Varying an Antibody Fv Against a DUF2116 Zinc-Ribbon Protein

The starting design is an antibody Fv that sits against several strands and neighbouring loops of its target, a DUF2116 family Zn-ribbon domain-containing protein from Bacteroidota. All structures and binding effects here are computed rather than measured, and may be mistaken.

Target sequence: MVNIKKMDRKRCIECTEPIYGRSDKKFCNDSCRNAYNNKLNSTNYNILRDINNHLRRNRRILQELLGEEKMTKVKRHKLMKFGYSFQYHTHNLTTAKGHDYTFCYEYGFLEIEEDLFLIVKSKDKKEQPKEKNIAIEKNGEQEPH

Starting design: VH: QVQLQESGPGLVKPSETLSLTCTVSGFSVSSTALHWVRQAPGKGLEWLGVIDYNGDTYYNTPFTSRLTISVDTSKNQFSLKLSSVTAADTAVYYCARLDDVKGAHWGQGTLVTVSS VL: EIVLTQSPDFQSVTPKEKVTITCRASQSVDLMLHWYQQKPDQSPKLLIKHANVLASGIPSRFSGSGSGTDFTLTINSLEAEDAATYYCQQDIDDVYTFGQGTKLEIK

Predicted starting complex, target first:
């Protein structure tokens, strides 16, 4: 909160000290203006950066567990042990069998039995329908703003 | 609660078209891939074809010129048509959901005899 | 087309003994190999999915192993009710195939 003791002058939005000079001045100097704008931009990016870090970590975990295989089975506990975050994914893909895979970028999984997952890698973007699945997951899993 | 039931004529004359319908309950025909499989008396299982989630069909190679699989979503049914039948097409015909995740569910099978 | 070849075609088995049935694929099916049991005058029943995952309601005496091209179904202590024909089935792509079957009879 601002320093109320100096109510007879306009105060700097960043440091709360009195401002001297033109009546339209909002900051003491360029340093205070830059600090305020940096804080505002940093706050706006915190949510984006946090979500992106979870998605990238999830992708790396799936990539590491799959290795060079085309598909592999892993238990939920192993995913949890590696730090997989089930709250974050990029999209779902419904296969010709009607199975809904959950993807972090090009790596995905399907729960094939209770607590047992099949991990796969999607083929190149040119070979897969991606539009419907991205829209479905983004709408259902976006955090409120 | 998941059920599949084949229906159609049990006797078909040579050179005619064998036509079967599978009535599905407990799930939508448009939610999964659906298969036809047959078994000649005393023989093994022979996969005939599938209609997939997207409505695309794939047939076993010997049947590509004679087999048609179709779906009727309004009746929750899917169908088999096999043209130009011979005695070699005498078999028990099954409709099935051959799903390795949602579960494998088969109809009870219907015997179709091809005879004059 | 992926051909699945089972061995043996037929086996006569004494109760309580271990039974092994093999399935060889003409090309890799990765983990997409499943086992069915069919008793006389009945529809097939899923036993094992994804090479080694026991289907719901199937007794633990059944087990599966393998990946790629070589797969095995094992019955560790055969019971009389296990007399049936067993099929492997692959679904790696859009065209499915079944093995030719292995018939088990009780001595």
């Amino acid at each position: 909160m601002v320093n109320i003791k100096k109510m007879d002058r306009k105060r700097c939005i960043e440091c709360t000290e009195p401002i001297y000079g033109r009546s339209d001045k909002k900051f003491c100097n360029d340093s205070c203006r830059n600090a305020y704008n940096n804080k505002l931009n940093s706050t706006n990016y915190n949510i984006l950066r946090d979500i992106n870090n979870h998605l990238r970590r999830n992708r790396r975990i799936l990539q590491e567990l799959l290795g060079e295989e085309k598909m592999t089975k892993v238990k939920r506990h192993k995913l949890m042990k590696f730090g997989y975050s089930f709250q974050y994914h990029t999209h779902n893909l419904t296969t010709a069998k009607g199975h809904d895979y959950t993807f972090c970028y090009e790596y995905g999984f399907l729960e094939i039995e209770e607590d047992l997952f099949l991990i796969v890698k999607s083929k190149d973007k040119k070979e897969q329908p991606k539009e419907k699945n991205i829209a479905i997951e983004k709408n259902g899993e976006q955090e409120p703003h | 609660q998941v059920q599949l039931q084949e229906s159609g004529p049990g006797l078909v004359k040579p050179s005619e078209t064998l036509s079967l319908t599978c009535t599905v309950s407990g799930f939508s025909v448009s939610s999964t891939a659906l298969h036809w499989v047959r078994q000649a008396p005393g023989k093994g299982l022979e996969w005939l074809g599938v209609i997939d989630y997207n409505g695309d069909t794939y047939y076993n190679t010997p049947f590509t010129s004679r087999l048609t699989i179709s779906v009727d979503t309004s009746k929750n049914q899917f169908s088999l048509k096999l043209s130009s039948v011979t005695a070699a097409d005498t078999a028990v015909y099954y409709c099935a959901r051959l799903d390795d995740v949602k579960g494998a569910h088969w109809g009870q099978g219907t015997l179709v005899t091809v005879s004059s | 087309e992926i051909v699945l070849t089972q061995s043996p075609d037929f086996q006569s088995v004494t109760p309580k003994e271990k039974v092994t049935i093999t399935c060889r694929a003409s090309q890799s099916v990765d983990l997409m190999l499943h086992w069915y049991q069919q008793k006389p005058d009945q529809s097939p029943k899923l036993l094992i999915k994804h090479a080694n995952v026991l289907a719901s309601g199937i007794p633990s005496r059944f087990s599966g192993s393998g990946s790629g091209t070589d797969f095995t179904l094992t019955i560790n202590s055969l019971e009389a009710e296990d007399a049936a024909t067993y099929y492997c089935q692959q679904d790696i792509d859009d065209v499915y195939t079944f093995g030719q079957g292995t018939k088990l009879e009780i001595k």

Residues are numbered sequentially along each chain. The heavy-chain CDR-H2 and CDR-H3 loops cover the target segment from T94 to H99. The light-chain CDR-L1 lies along target K70 to K73, CDR-L2 meets target K73, I112, E113 and L116, and CDR-L3 reaches target K97. This Fv is the first lead.

Design 1. The change is heavy-chain Y53->T in CDR-H2, where tyrosine rests against target T94, A96 and G98 and shares a backbone hydrogen bond with A96. The prediction makes it a winner for binding, and it becomes the current lead. Threonine keeps that bond, also hydrogen-bonds to the A96 backbone, and touches target K132. Elsewhere, heavy-chain V101 reaches target L110, and light-chain Y96 meets target K97. A small polar side chain probably lets the Fv seat more closely.

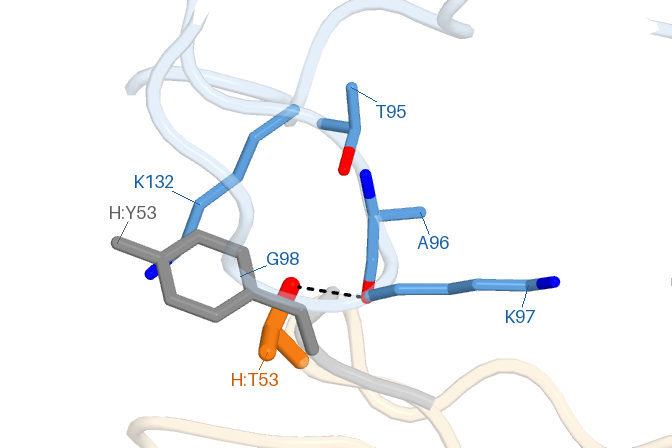
Heavy-chain Y53->T, with the old binder laid onto the new pose, shows the old side chain in gray, the new in orange, and target T95 to G98 and K132 in blue. Each close-up shows one of several predicted models, with close polar atoms joined by dashes; the text follows the consensus of the predictions, so the two can differ.

Design 2. Heavy-chain K102->R alters a CDR-H3 lysine that hydrogen-bonds to the backbone of target G98. The variant is expected to associate about as readily as the current lead, which stays. Arginine makes the same bond, so either basic side chain seems to serve.

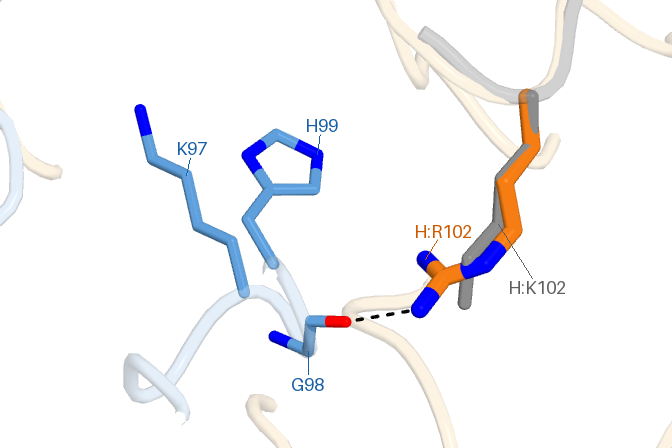
Heavy-chain K102->R is shown beside target K97, G98 and H99.

Design 3. Light-chain N52->I replaces a CDR-L2 asparagine that hydrogen-bonds to target K73. The change decreases predicted affinity and is dropped. Isoleucine only leans against K73, and light-chain L31 loses its contact with that residue. The lysine's charged tip likely prefers a polar partner.

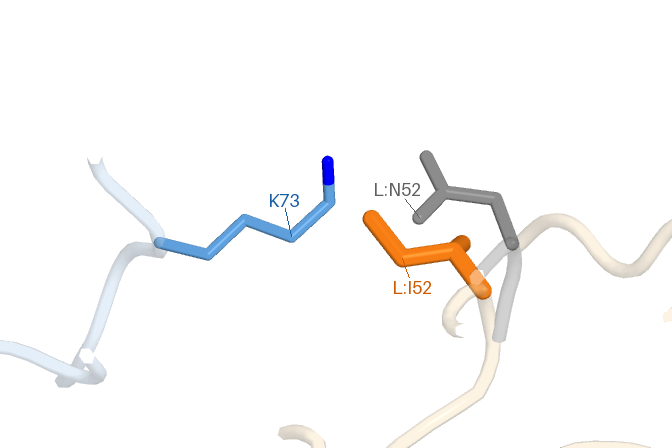
Light-chain N52->I is shown with target K73.

Design 4. Light-chain Y96->F removes the hydroxyl from a CDR-L3 tyrosine that lies against target K97 and hydrogen-bonds to it. The computed call is that binding is down, so tyrosine stays. Phenylalanine only grazes K97, and the Fv shifts on the target. A polar group here may help to position the lysine.

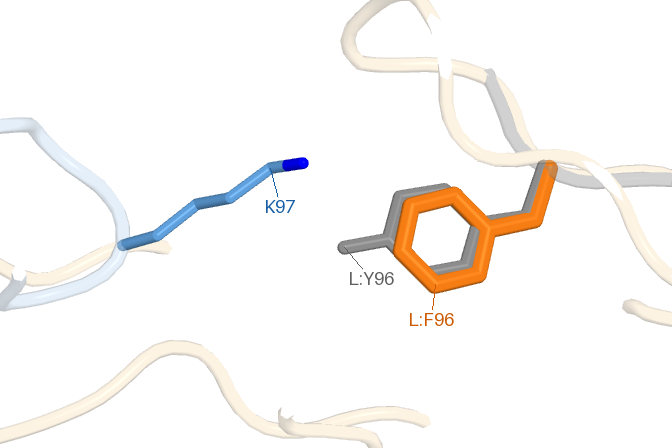
Light-chain Y96->F appears near target K97, with the old binder overlaid on the new pose.

Design 5. Heavy-chain T32->S trims a CDR-H1 residue that just brushes target K97. It counts as neutral for predicted binding and is not kept. Serine makes equally faint contact, suggesting that the methyl group contributes little.

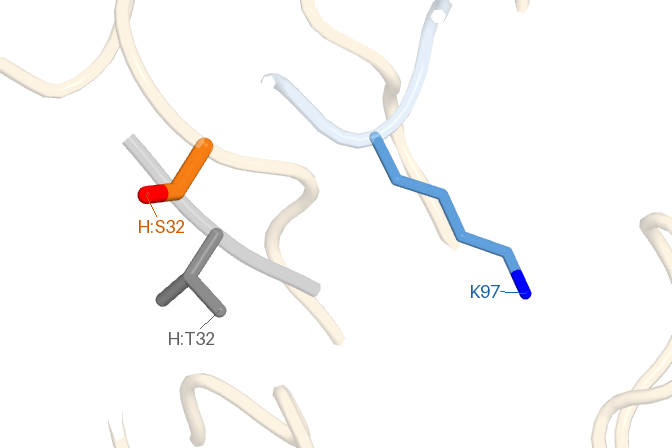
Heavy-chain T32->S is drawn with target K97.

Design 6. Light-chain V95->I enlarges a CDR-L3 residue with no lasting target contact. This variant is modelled to bind about as readily as the current lead, which stands. Isoleucine does not engage the target either, which probably explains the indifference.

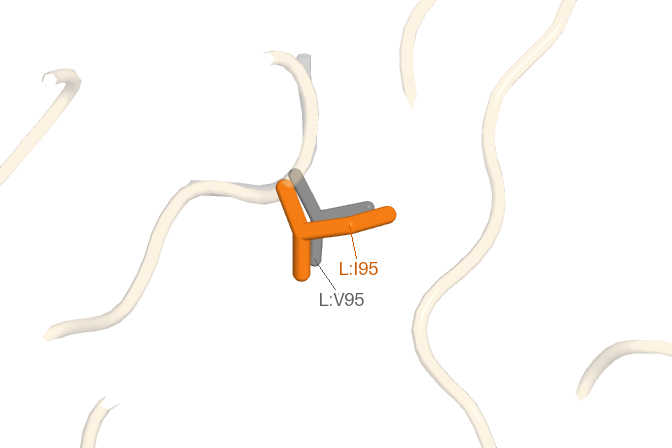
Light-chain V95->I is shown with no target residue near enough to draw.

Design 7. Heavy-chain D100->T removes a charge from CDR-H3, where aspartate skims target H99 and I112. The change increases predicted affinity and joins heavy-chain Y53->T in the current lead. Threonine itself only brushes I112. Meanwhile, target K97 gains a hydrogen bond to the backbone of light-chain D93 and loses the one to light-chain Y96. These contacts do not clearly explain the gain, though a neutral residue may be easier to accommodate beside the hydrophobic I112.

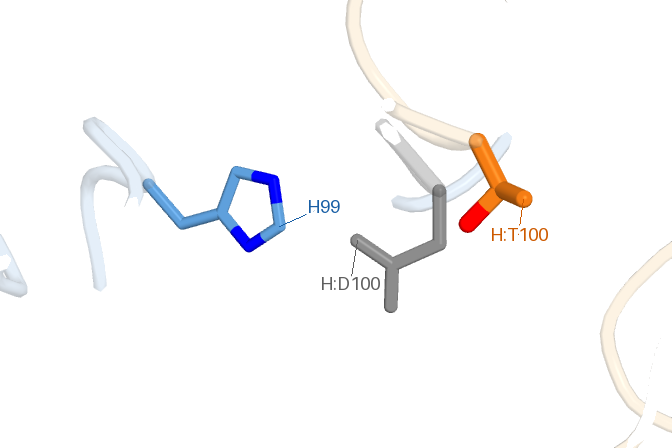
Heavy-chain D100->T is shown next to target H99.

Design 8. Light-chain Y96->E puts an acid in place of the tyrosine, which now simply rests against target K97. Here predicted binding is flat, and the lead is unchanged. Glutamate forms a salt bridge with K97, and heavy-chain T53 and N54 engage target K132 and E131, respectively, but light-chain D93 loses its backbone bond to K97. Gains and losses may cancel. Although phenylalanine was tried on an earlier lead, the comparison suggests that polarity matters more here than a ring.

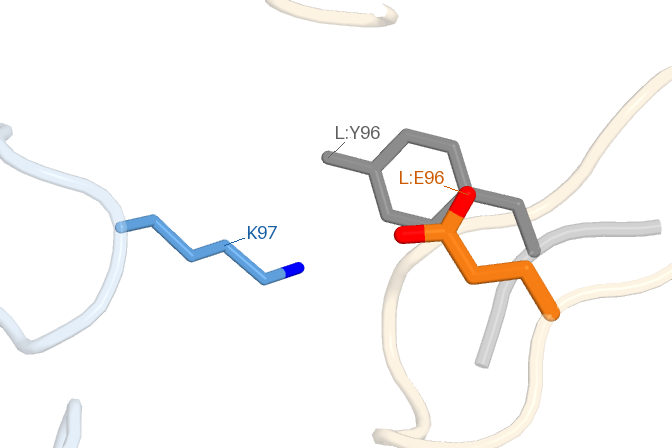
Light-chain Y96->E appears alongside target K97.

Design 9. Heavy-chain N54->D adds a charge to CDR-H2, where asparagine lightly touches target A96 and K132. It is a loser for predicted binding by a wide margin and is discarded. No reliable pose emerges, so there are no new contacts to interpret. Aspartate has nearly the shape of asparagine, which points to the charge or the missing hydrogen-bond donor as the cause.

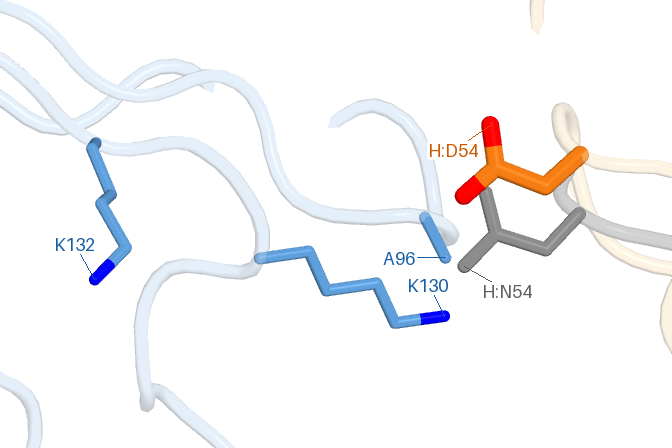
Heavy-chain N54->D is drawn with target A96, K130 and K132.

Design 10. Light-chain D93->G removes a CDR-L3 side chain that contacts target K126 and forms a salt bridge with it, while the residue's backbone bonds to target K97. The variant is expected to associate about as well as the current lead and is not adopted. Glycine retains the backbone bond, and heavy-chain T53 and N54 pick up target K132 and E131. The salt bridge appears dispensable, or else those gains offset its loss.

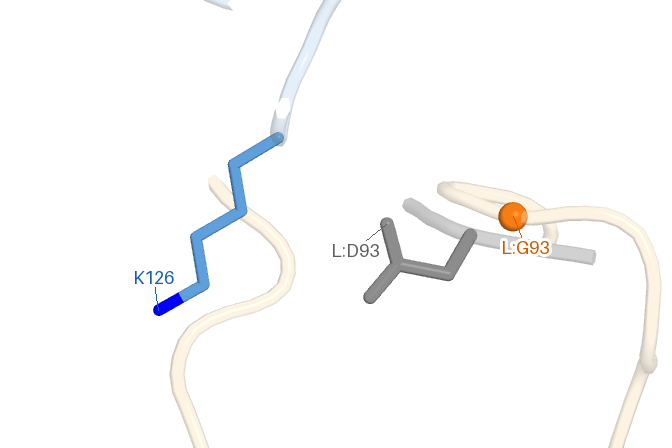
Light-chain D93->G is shown beside target K126.

Design 11. Heavy-chain D99->T replaces a CDR-H3 aspartate that sits against target H99 and hydrogen-bonds to it. The change sharply decreases computed affinity, so aspartate is retained. The variant cannot be placed on the target with confidence. Plausibly the carboxylate anchors the loop at the histidine in a way that a branched, neutral side chain cannot.

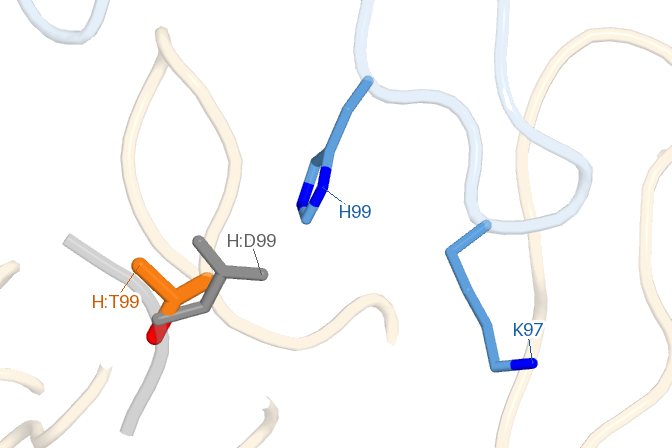
Heavy-chain D99->T appears with target K97 and H99.

Design 12. Light-chain I92->E makes an acid of a CDR-L3 residue in glancing contact with target M71 and K126. The prediction is that binding goes down, and the change is set aside. Glutamate finds no stable partner, and neighbouring light-chain D93 loses its backbone bond to target K97. Isoleucine may therefore act indirectly, by supporting the loop's shape.

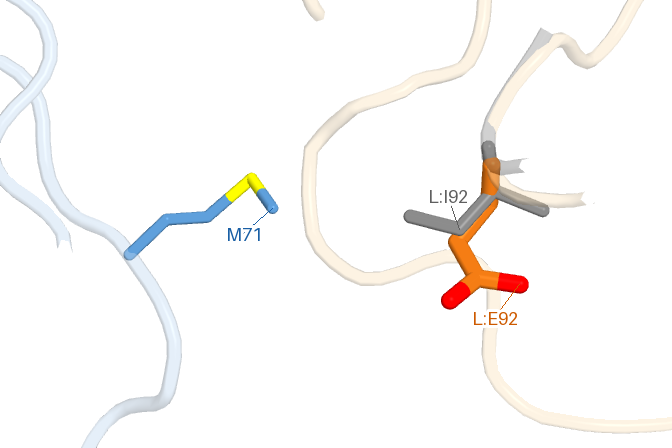
Light-chain I92->E is drawn near target M71.

Design 13. Light-chain N52->D introduces a charge where asparagine hydrogen-bonds to target K73. It is a predicted winner for binding and is carried into the current lead. The hydrogen bond becomes a salt bridge, while heavy-chain T53 contacts target K132 and heavy-chain N54 bonds to the backbone of target E131. Complementing the lysine would explain the order at this position: aspartate, then asparagine, then isoleucine.

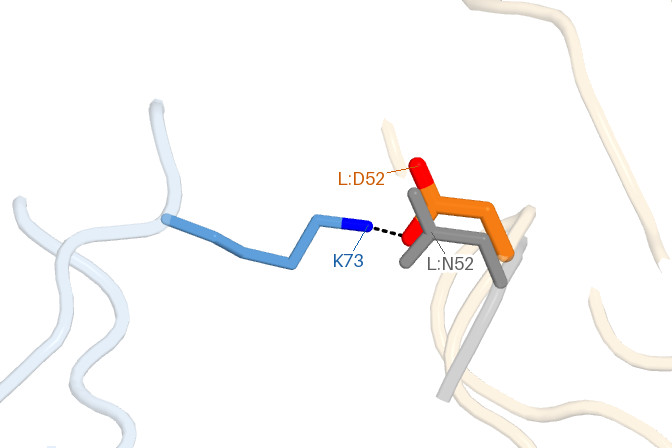
Light-chain N52->D is shown with target K73.

Design 14. Heavy-chain N54->D is now made in a lead whose asparagine hydrogen-bonds to the backbones of target E131 and N133 and lies against K132 and N133. The variant is predicted to associate far less readily than the current lead and is rejected. The Fv shifts, aspartate merely grazes target A96, and heavy-chain T53 and Y58 lose target K132 and K130, respectively. An amide can donate hydrogen bonds to backbone carbonyls whereas a carboxylate repels them, which may account for the result on both leads.

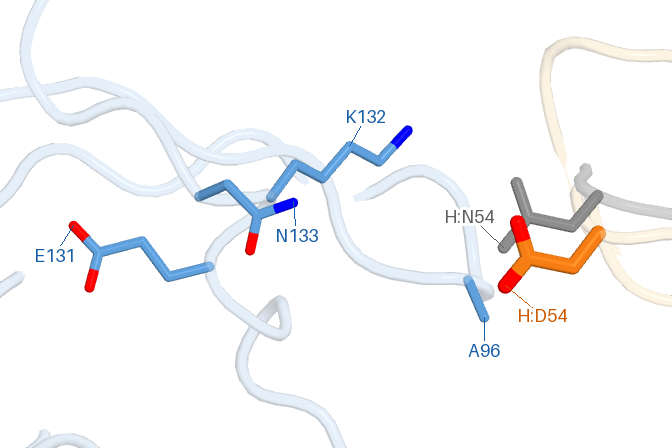
Heavy-chain N54->D appears with target A96, E131, K132 and N133.

The best design overall is design 13, which combines heavy-chain Y53->T/D100->T with light-chain N52->D and is predicted to bind far better than the starting Fv.

Final design: VH: QVQLQESGPGLVKPSETLSLTCTVSGFSVSSTALHWVRQAPGKGLEWLGVIDTNGDTYYNTPFTSRLTISVDTSKNQFSLKLSSVTAADTAVYYCARLDTVKGAHWGQGTLVTVSS VL: EIVLTQSPDFQSVTPKEKVTITCRASQSVDLMLHWYQQKPDQSPKLLIKHADVLASGIPSRFSGSGSGTDFTLTINSLEAEDAATYYCQQDIDDVYTFGQGTKLEIK

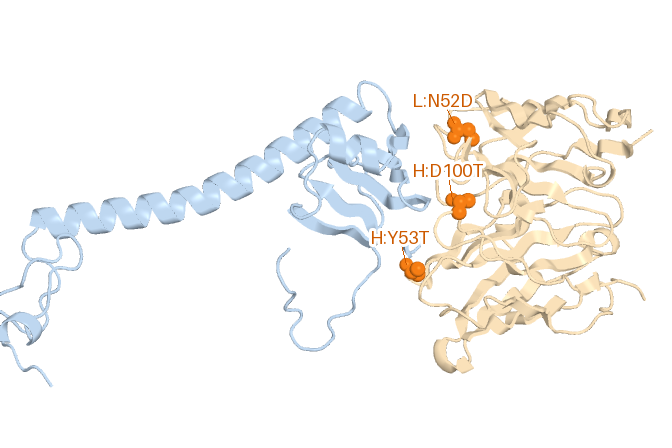
The whole final complex shows the target in pale blue, the binder in pale orange, and side chains that differ from the start as orange spheres.

Against this target, the predictions favor well-placed polar groups: a small hydroxyl-bearing residue at heavy-chain 53 for target A96, an amide at heavy-chain 54 for the target backbone at E131 and N133, aspartate at heavy-chain 99 for target H99, and an acid at light-chain 52 for target K73. They also prefer threonine to aspartate at heavy-chain 100, and a polar side chain at light-chain 96 near target K97. Hydrophobic contact comes from heavy-chain V101 on target L110 and I112 and from light-chain L31 and M32 on target M71, although these positions are not varied.

The changes tried at heavy-chain 32 and 102 and light-chain 93 and 95 make little predicted difference. Those to avoid are nonpolar replacements at light-chain 52 and 96, an acid at light-chain 92 and, above all, an acid at heavy-chain 54 or loss of the aspartate at heavy-chain 99.